# Tuning a nanobody against a DUF427 protein

The target was a DUF427 domain-containing protein from Tremellomycetes.

Target sequence: MSADQQIAVYLRGKVLAQAMTSDCEHVEGNWYFPDHALVGRERFSQSDTHTHCPWKGEASYYNYQGDEGLIKDIAWYYPQPKKGAEKVEGRVAFHVGKVDGLKLGEPSI

Starting nanobody, numbered sequentially rather than by an antibody scheme: QLQLVESGGGLVQAGGSMRLSCAASRNVDLFVMGWHRQAPGKQRELVAKILVDLTSYADSVKGRFTISRDNTKNTVYLQMNSLKVEDTAVYYCAAFNFEEEKHYWGQGTQVTVSS

Predicted starting complex, target first:
Amino acid sequence: MSADQQIAVYLRGKVLAQAMTSDCEHVEGNWYFPDHALVGRERFSQSDTHTHCPWKGEASYYNYQGDEGLIKDIAWYYPQPKKGAEKVEGRVAFHVGKVDGLKLGEPSI
Amino acid sequence: QLQLVESGGGLVQAGGSMRLSCAASRNVDLFVMGWHRQAPGKQRELVAKILVDLTSYADSVKGRFTISRDNTKNTVYLQMNSLKVEDTAVYYCAAFNFEEEKHYWGQGTQVTVSS
Repeated sequence: MSADQQIAVYLRGKVLAQAMTSDCEHVEGNWYFPDHALVGRERFSQSDTHTHCPWKGEASYYNYQGDEGLIKDIAWYYPQPKKGAEKVEGRVAFHVGKVDGLKLGEPSI
Repeated sequence: QLQLVESGGGLVQAGGSMRLSCAASRNVDLFVMGWHRQAPGKQRELVAKILVDLTSYADSVKGRFTISRDNTKNTVYLQMNSLKVEDTAVYYCAAFNFEEEKHYWGQGTQVTVSS
């Protein structure tokens, strides 16, 4: 396992979130970033979408104002997760692989 | 295309300080920017990198070198303090484009640390 590495979410080159992996949670294949790790926060807005996870609870969603238009429900978070899911509280995960051009990776240089 | 031009290298005594600059030919706000170095007879090694404001350093330079950027000038800096003879190398500016997954390199600037 790489110990502590940089990880970033990007949309066609624009960084939406970045953190060290030690500051994130990895749950069910999704990286959950601390809220302060969002980049360009003025481009994120609350969505009217909410969904229910049987064990994590109710998810809230962000839309993202990209250069080519608004992307609805690009990311989700659990403001009040159920007991047992506390580690994701308030953390933000992204629909990587579902939103065209949205990728997650370790920055390589 | 992106051109990277390093400057600020030269001769310095051990214990001294030097600042390298890397001027980019266009906006690099969303690029990973970094410095590599290559000492005589050795392989090129990453010294420091920065993405937005998150920095990372090679163990050999932690606490002595600081990478920073001024996005209004499309310029990345490497502040080198407490220089050692072992820091003698050609220093290369590098940039990585997430969208194209492409690396760009400068031509390098020589830093020589004399005892």

All structures and binding effects described here were predicted by computer, and none was measured in a lab.

## CDR1 and the target's Lys14

The nanobody's Leu30Asp swap outperformed the starting design in silico. Leucine at this CDR1 position had only grazed the target's Gly13 and Lys14. Aspartate settled against Lys14 and Val15, forming a salt bridge with the lysine and a hydrogen bond to the valine's backbone, while the binder's Val52 gained contact with target Val39. A negative charge probably suited this spot beside a lysine better than a hydrocarbon did. The variant became the baseline, the best design so far, on which further swaps were made and judged.

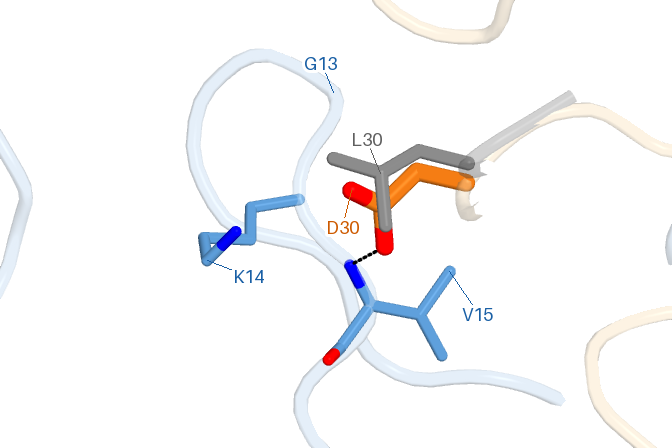
Leu30Asp beside target Gly13, Lys14 and Val15, with the old side chain gray, the new one orange and the target's residues blue. In every panel, a dashed line is a polar contact in that particular model; the text counts only contacts that most of the models share.

## Around the target's C-terminal Ile109

Ala94Tyr, at the base of CDR3, scored far below the baseline. Alanine had rested against target Ile109, but tyrosine hardly met it, and the binder's Val32 and Lys49 lost their hold on it too. Despite new contacts elsewhere with target Gln6 and Ala8, the large ring seems to have crowded Ile109 out of its seat. Alanine stayed.

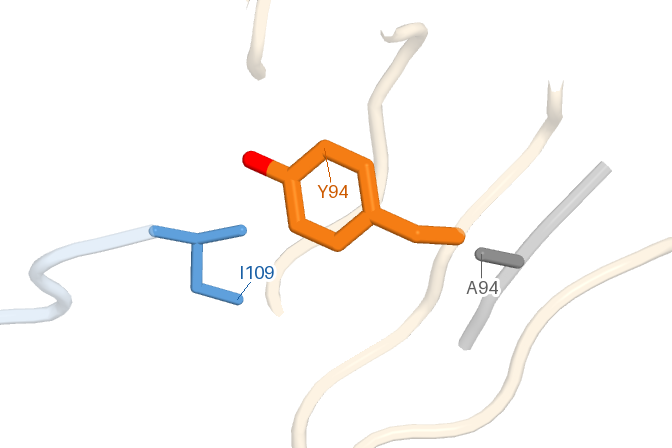
Ala94Tyr next to target Ile109.

Lys49Gly/Glu99Met, spanning CDR2 and CDR3, underperformed by a wide margin and was discarded. In the baseline, Lys49 had hydrogen-bonded to the backbone of target Pro107 and leaned on Ile109, while Glu99 lay against target Arg12. The variant could not be placed reliably on the target, so there were no new contacts to interpret, and neither swap could be blamed alone.

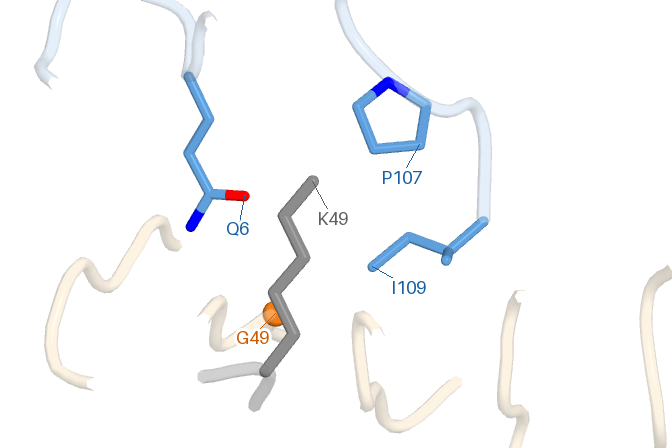
Lys49Gly with target Gln6, Pro107 and Ile109.

Gly34Leu, in CDR1, also scored far below the baseline. Leucine made firm contact with target Ile109, which glycine had only brushed, but the binder's Val32 lost that same partner, and Asp30 came away from target Val15. Added bulk probably disturbed an already snug fit, and glycine was retained.

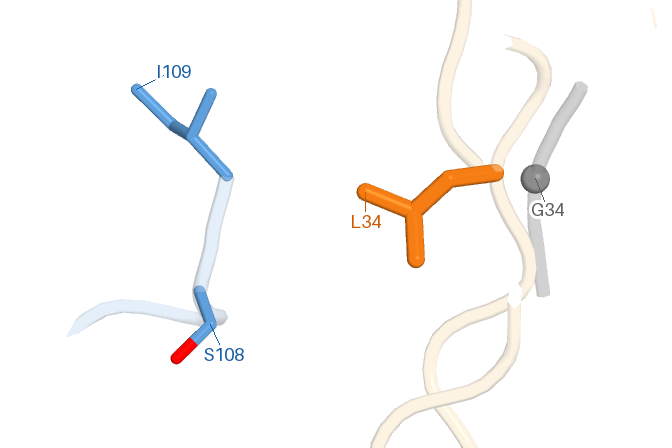
Gly34Leu near target Ser108 and Ile109.

## Contacts across the three loops

Asp30Val/Leu54Gly underperformed heavily in silico and was dropped. It removed the CDR1 charge that paired with target Lys14, along with a CDR2 side chain that had lain across target Gln6, Gln18, Ala19 and Met20. Either loss could have mattered, but the swaps came together and no dependable model of the complex emerged.

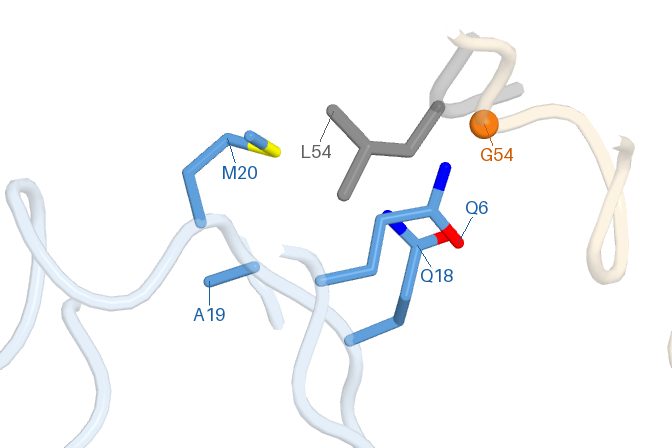
Leu54Gly with target Gln6, Gln18, Ala19 and Met20.

With Glu101Trp in CDR3, the design scored below the baseline. Glutamate's salt bridge to target Lys103 gave way to tryptophan contact with Tyr10. Some contacts formed elsewhere, but the binder's Asp30 lost its salt bridge and Lys49 its hydrogen bond. The new aromatic surface apparently did not repay those polar losses, so glutamate stayed.

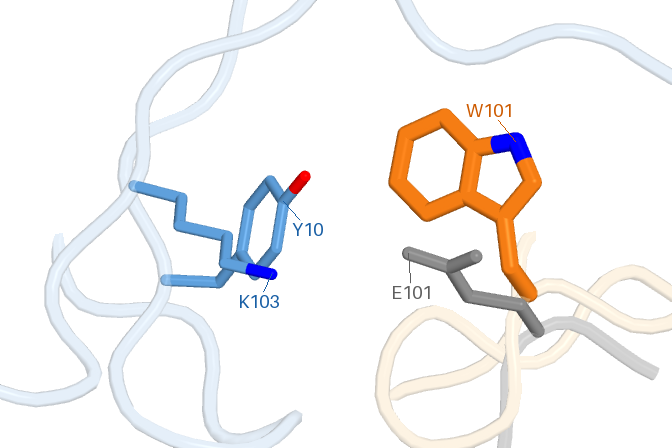
Glu101Trp with target Tyr10 and Lys103.

## Polar side chains near the target's tail and Gln6

His103Tyr, in CDR3, scored about level with the baseline and was not adopted. Both rings lay against target Ile109, and tyrosine added a hydrogen bond to Ser108. An extra hydrogen bond can bring little when its partners must give up water to form it, which may have been the case here.

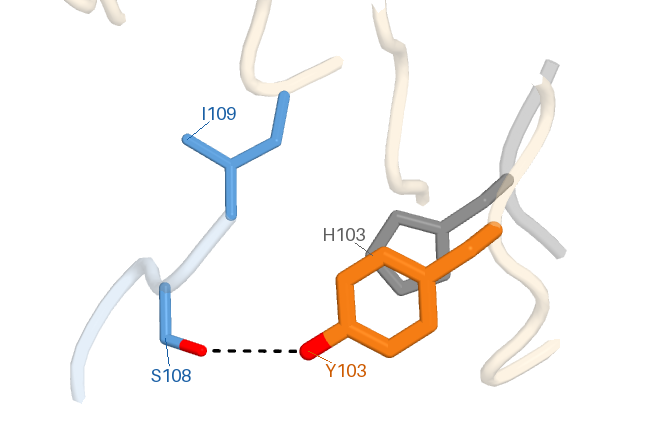
His103Tyr beside target Ser108 and Ile109.

The CDR2 swap Lys49Asn underperformed the baseline. Asparagine still met target Ile109, but it hydrogen-bonded to Gln6 instead of the Pro107 backbone. The binder's Leu51 also slipped off target Val15 and Pro107, and Asp30 lost its salt bridge. Lysine, whose long reach may have helped align the loops with the target's tail, was kept.

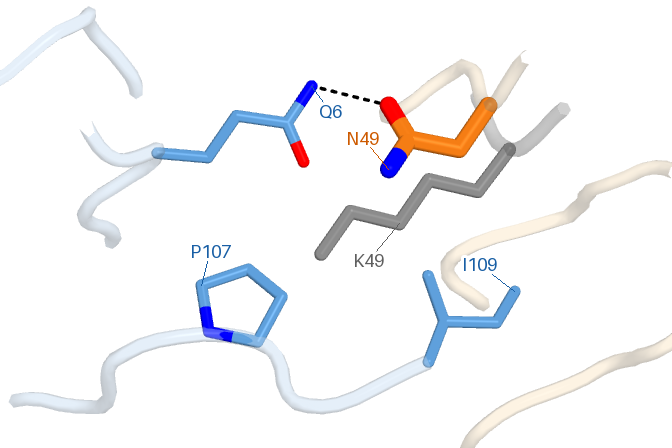
Lys49Asn among target Gln6, Pro107 and Ile109.

Asp53Thr/His103Asn made little difference in silico and was set aside. Threonine in CDR2 gave up aspartate's hydrogen bond to target Gln18, while asparagine only skimmed Ser108 and Ile109, the residue histidine had rested on. Neither original contact appeared essential.

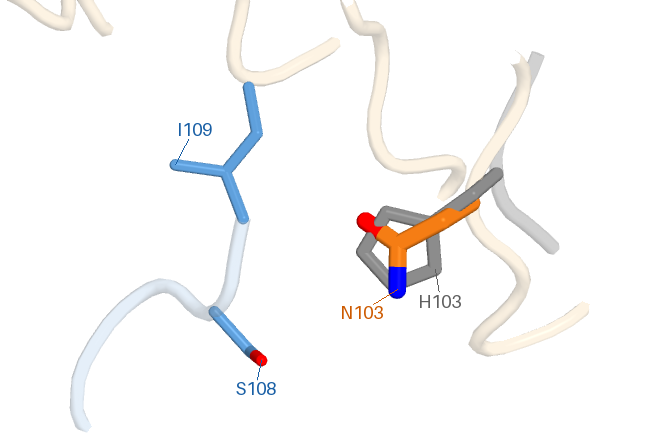
His103Asn near target Ser108 and Ile109.

Thr55Ala, in CDR2, roughly tied with the baseline. Threonine and alanine each made only glancing contact with target Gln6, so there was probably little to lose or gain. The baseline was unchanged.

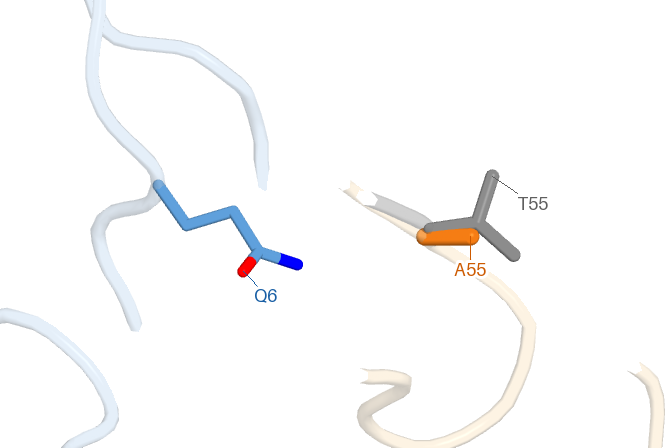
Thr55Ala beside target Gln6.

## CDR3 at the target's Ser108, CDR2 at its Gln6

Phe96Arg, in CDR3, scored above the baseline. Phenylalanine had scarcely reached target Ser108 and Ile109, whereas arginine hydrogen-bonded to the backbone and side chain of Ser108. The binder's neighboring Asn97 also gained a hydrogen bond to the backbone of target Gly13. A long, flexible hydrogen-bond donor likely matched this polar part of the tail better than a nonpolar ring. The swap joined Leu30Asp in the new baseline.

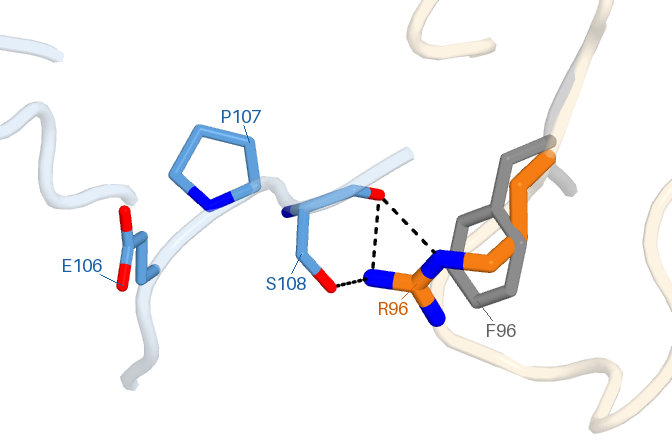
Phe96Arg with target Glu106, Pro107 and Ser108.

Thr55Ala, tried on this updated baseline, again scored about the same. Both side chains remained at the fringe of target Gln6, and the swap was not carried forward.

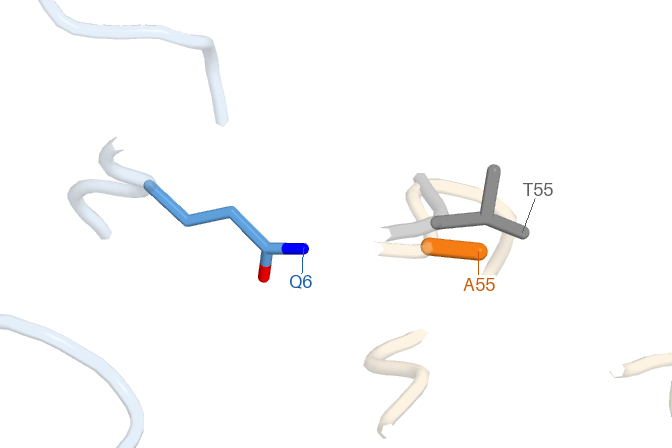
Thr55Ala and target Gln6.

## Hydrophobic contacts along the loops

Val52Leu, in CDR2, fell far below the baseline in silico. Valine had fitted against target Val15, Gln18 and Val39, and leucine kept only the valines as partners. The binder's Asp53 lost its hydrogen bond to Gln18, and Asp30 detached from Val15. A slightly longer, differently branched side chain may have shifted its neighbors, though the contacts did not fully explain so large a drop. Valine stayed.

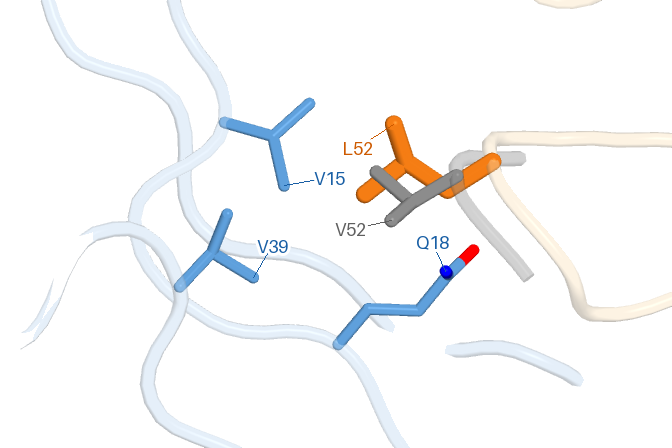
Val52Leu among target Val15, Gln18 and Val39.

Val32Leu/Thr55Ala underperformed and was left behind. Leucine in CDR1 added target Ser108 to valine's contacts with Pro107 and Ile109, while Ala55 had no lasting partner. Elsewhere, the binder's Asp30 let go of target Val15, and Val52 of Gln18. Since Thr55Ala alone had been neutral on this baseline, the larger residue at position 32 was the likely cause.

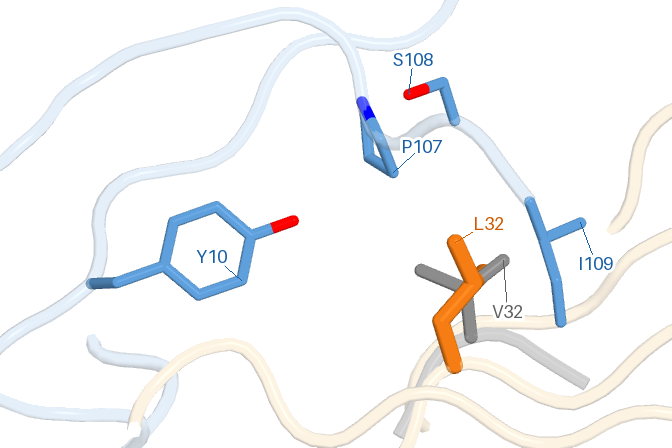
Val32Leu with target Tyr10, Pro107, Ser108 and Ile109.

Ser56Thr/Phe98Leu outperformed the baseline in silico. In CDR2, serine had only brushed target Gln6, whereas threonine, with its extra methyl group, met Met20. In CDR3, leucine kept phenylalanine's contact with target Tyr10 and added Pro107. The binder's Glu99 gained contact with Tyr10 and a hydrogen bond to the Arg12 backbone, although Asp30 retained only its salt bridge. The smaller leucine may have let CDR3 sit closer, but neither swap was tested alone. Both entered the baseline.

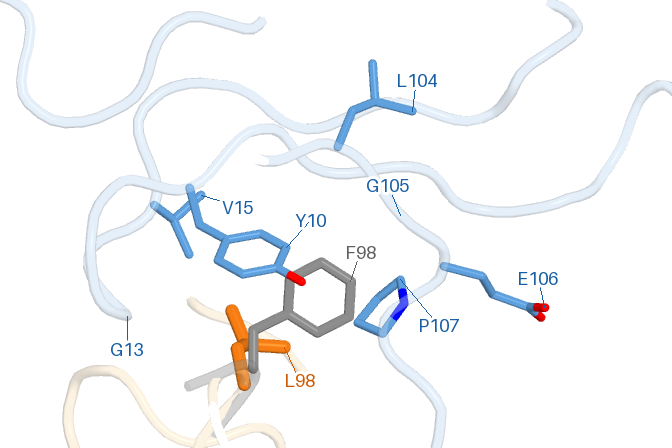
Phe98Leu with target residues including Tyr10, Gly13, Val15 and Pro107.

## Position 96 and the wider interface

Arg96Leu/Glu99Gln scored below that baseline and was not kept. Leucine could not reproduce arginine's hydrogen bonds to target Ser108. Glutamate had lain along target Tyr10, Arg12 and Gly13, bonding to the backbones of the latter two and forming a salt bridge with Lys103. Glutamine merely rested against Arg12. The binder's Glu101 took over the salt bridge, but the thinner polar network probably cost more than this restored. Each swap's share remained unclear.

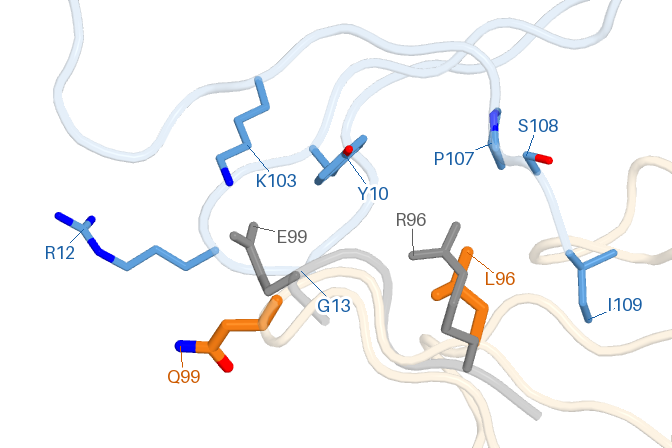
Arg96Leu/Glu99Gln with target residues including Tyr10, Arg12, Gly13, Lys103 and Ser108.

Val52Ala/Arg96Lys underperformed by a large margin, leaving the baseline in place. Lysine preserved the hydrogen bonds to target Ser108, but alanine lost Val15 and Val39 and only grazed Gln18. The binder's Glu99 also lost its contact with target Tyr10 and its bonds to the Arg12 and Gly13 backbones. Missing hydrophobic contact at position 52 was a plausible cause, although an effect of the lysine could not be excluded.

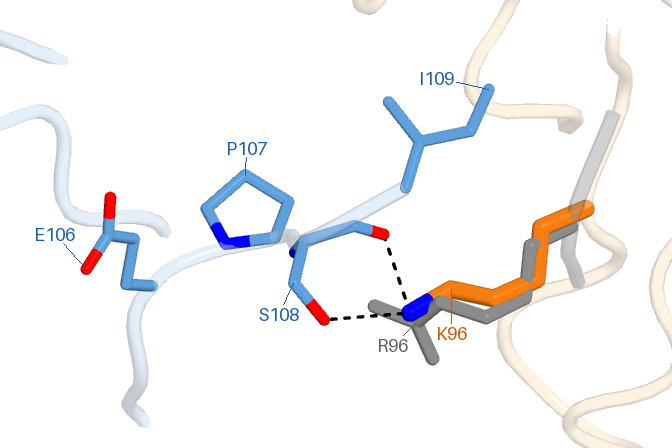
Arg96Lys beside target Glu106, Pro107, Ser108 and Ile109.

## What this target wants from a binder

The best design carried Leu30Asp/Ser56Thr/Phe96Arg/Phe98Leu. It scored far above the starting nanobody, and its interface was predicted with confidence.

Final sequence: QLQLVESGGGLVQAGGSMRLSCAASRNVDDFVMGWHRQAPGKQRELVAKILVDLTTYADSVKGRFTISRDNTKNTVYLQMNSLKVEDTAVYYCAARNLEEEKHYWGQGTQVTVSS

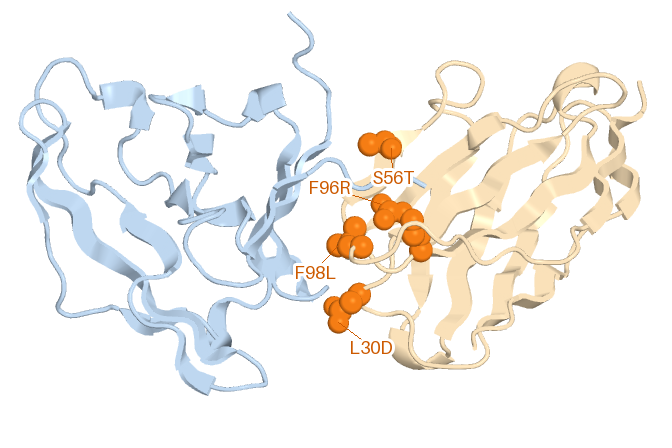
The final complex, with the target pale blue, the binder pale orange and the side chains that differ from the start as orange spheres.

At the target's tail, the predictions favored a compact seat for Ile109, with the binder's Val32, Gly34 and Ala94 left at their original size. Beside that seat, they preferred long hydrogen-bond donors: Lys49 for the backbone of target Pro107, and Arg96 for target Ser108.

Across the neighboring strands and loops, they favored aliphatic contacts, with binder Val52 on target Val15 and Val39, Leu51 on Val15 and Pro107, and Leu54 on Gln6, Gln18 and Ala19. Thr56 against target Met20 and Leu98 against Tyr10 and Pro107 were favored as a pair. Acidic side chains suited the target's lysines, most clearly Asp30 at Lys14, and probably also Glu99 or Glu101 at Lys103.

Binder positions 53, 55 and 103 tolerated the swaps tried. The predictions argued against enlarging positions 32, 34, 52 or 94, shortening Lys49, or trading a salt bridge for aromatic bulk, since a new local contact often came with losses elsewhere in the interface.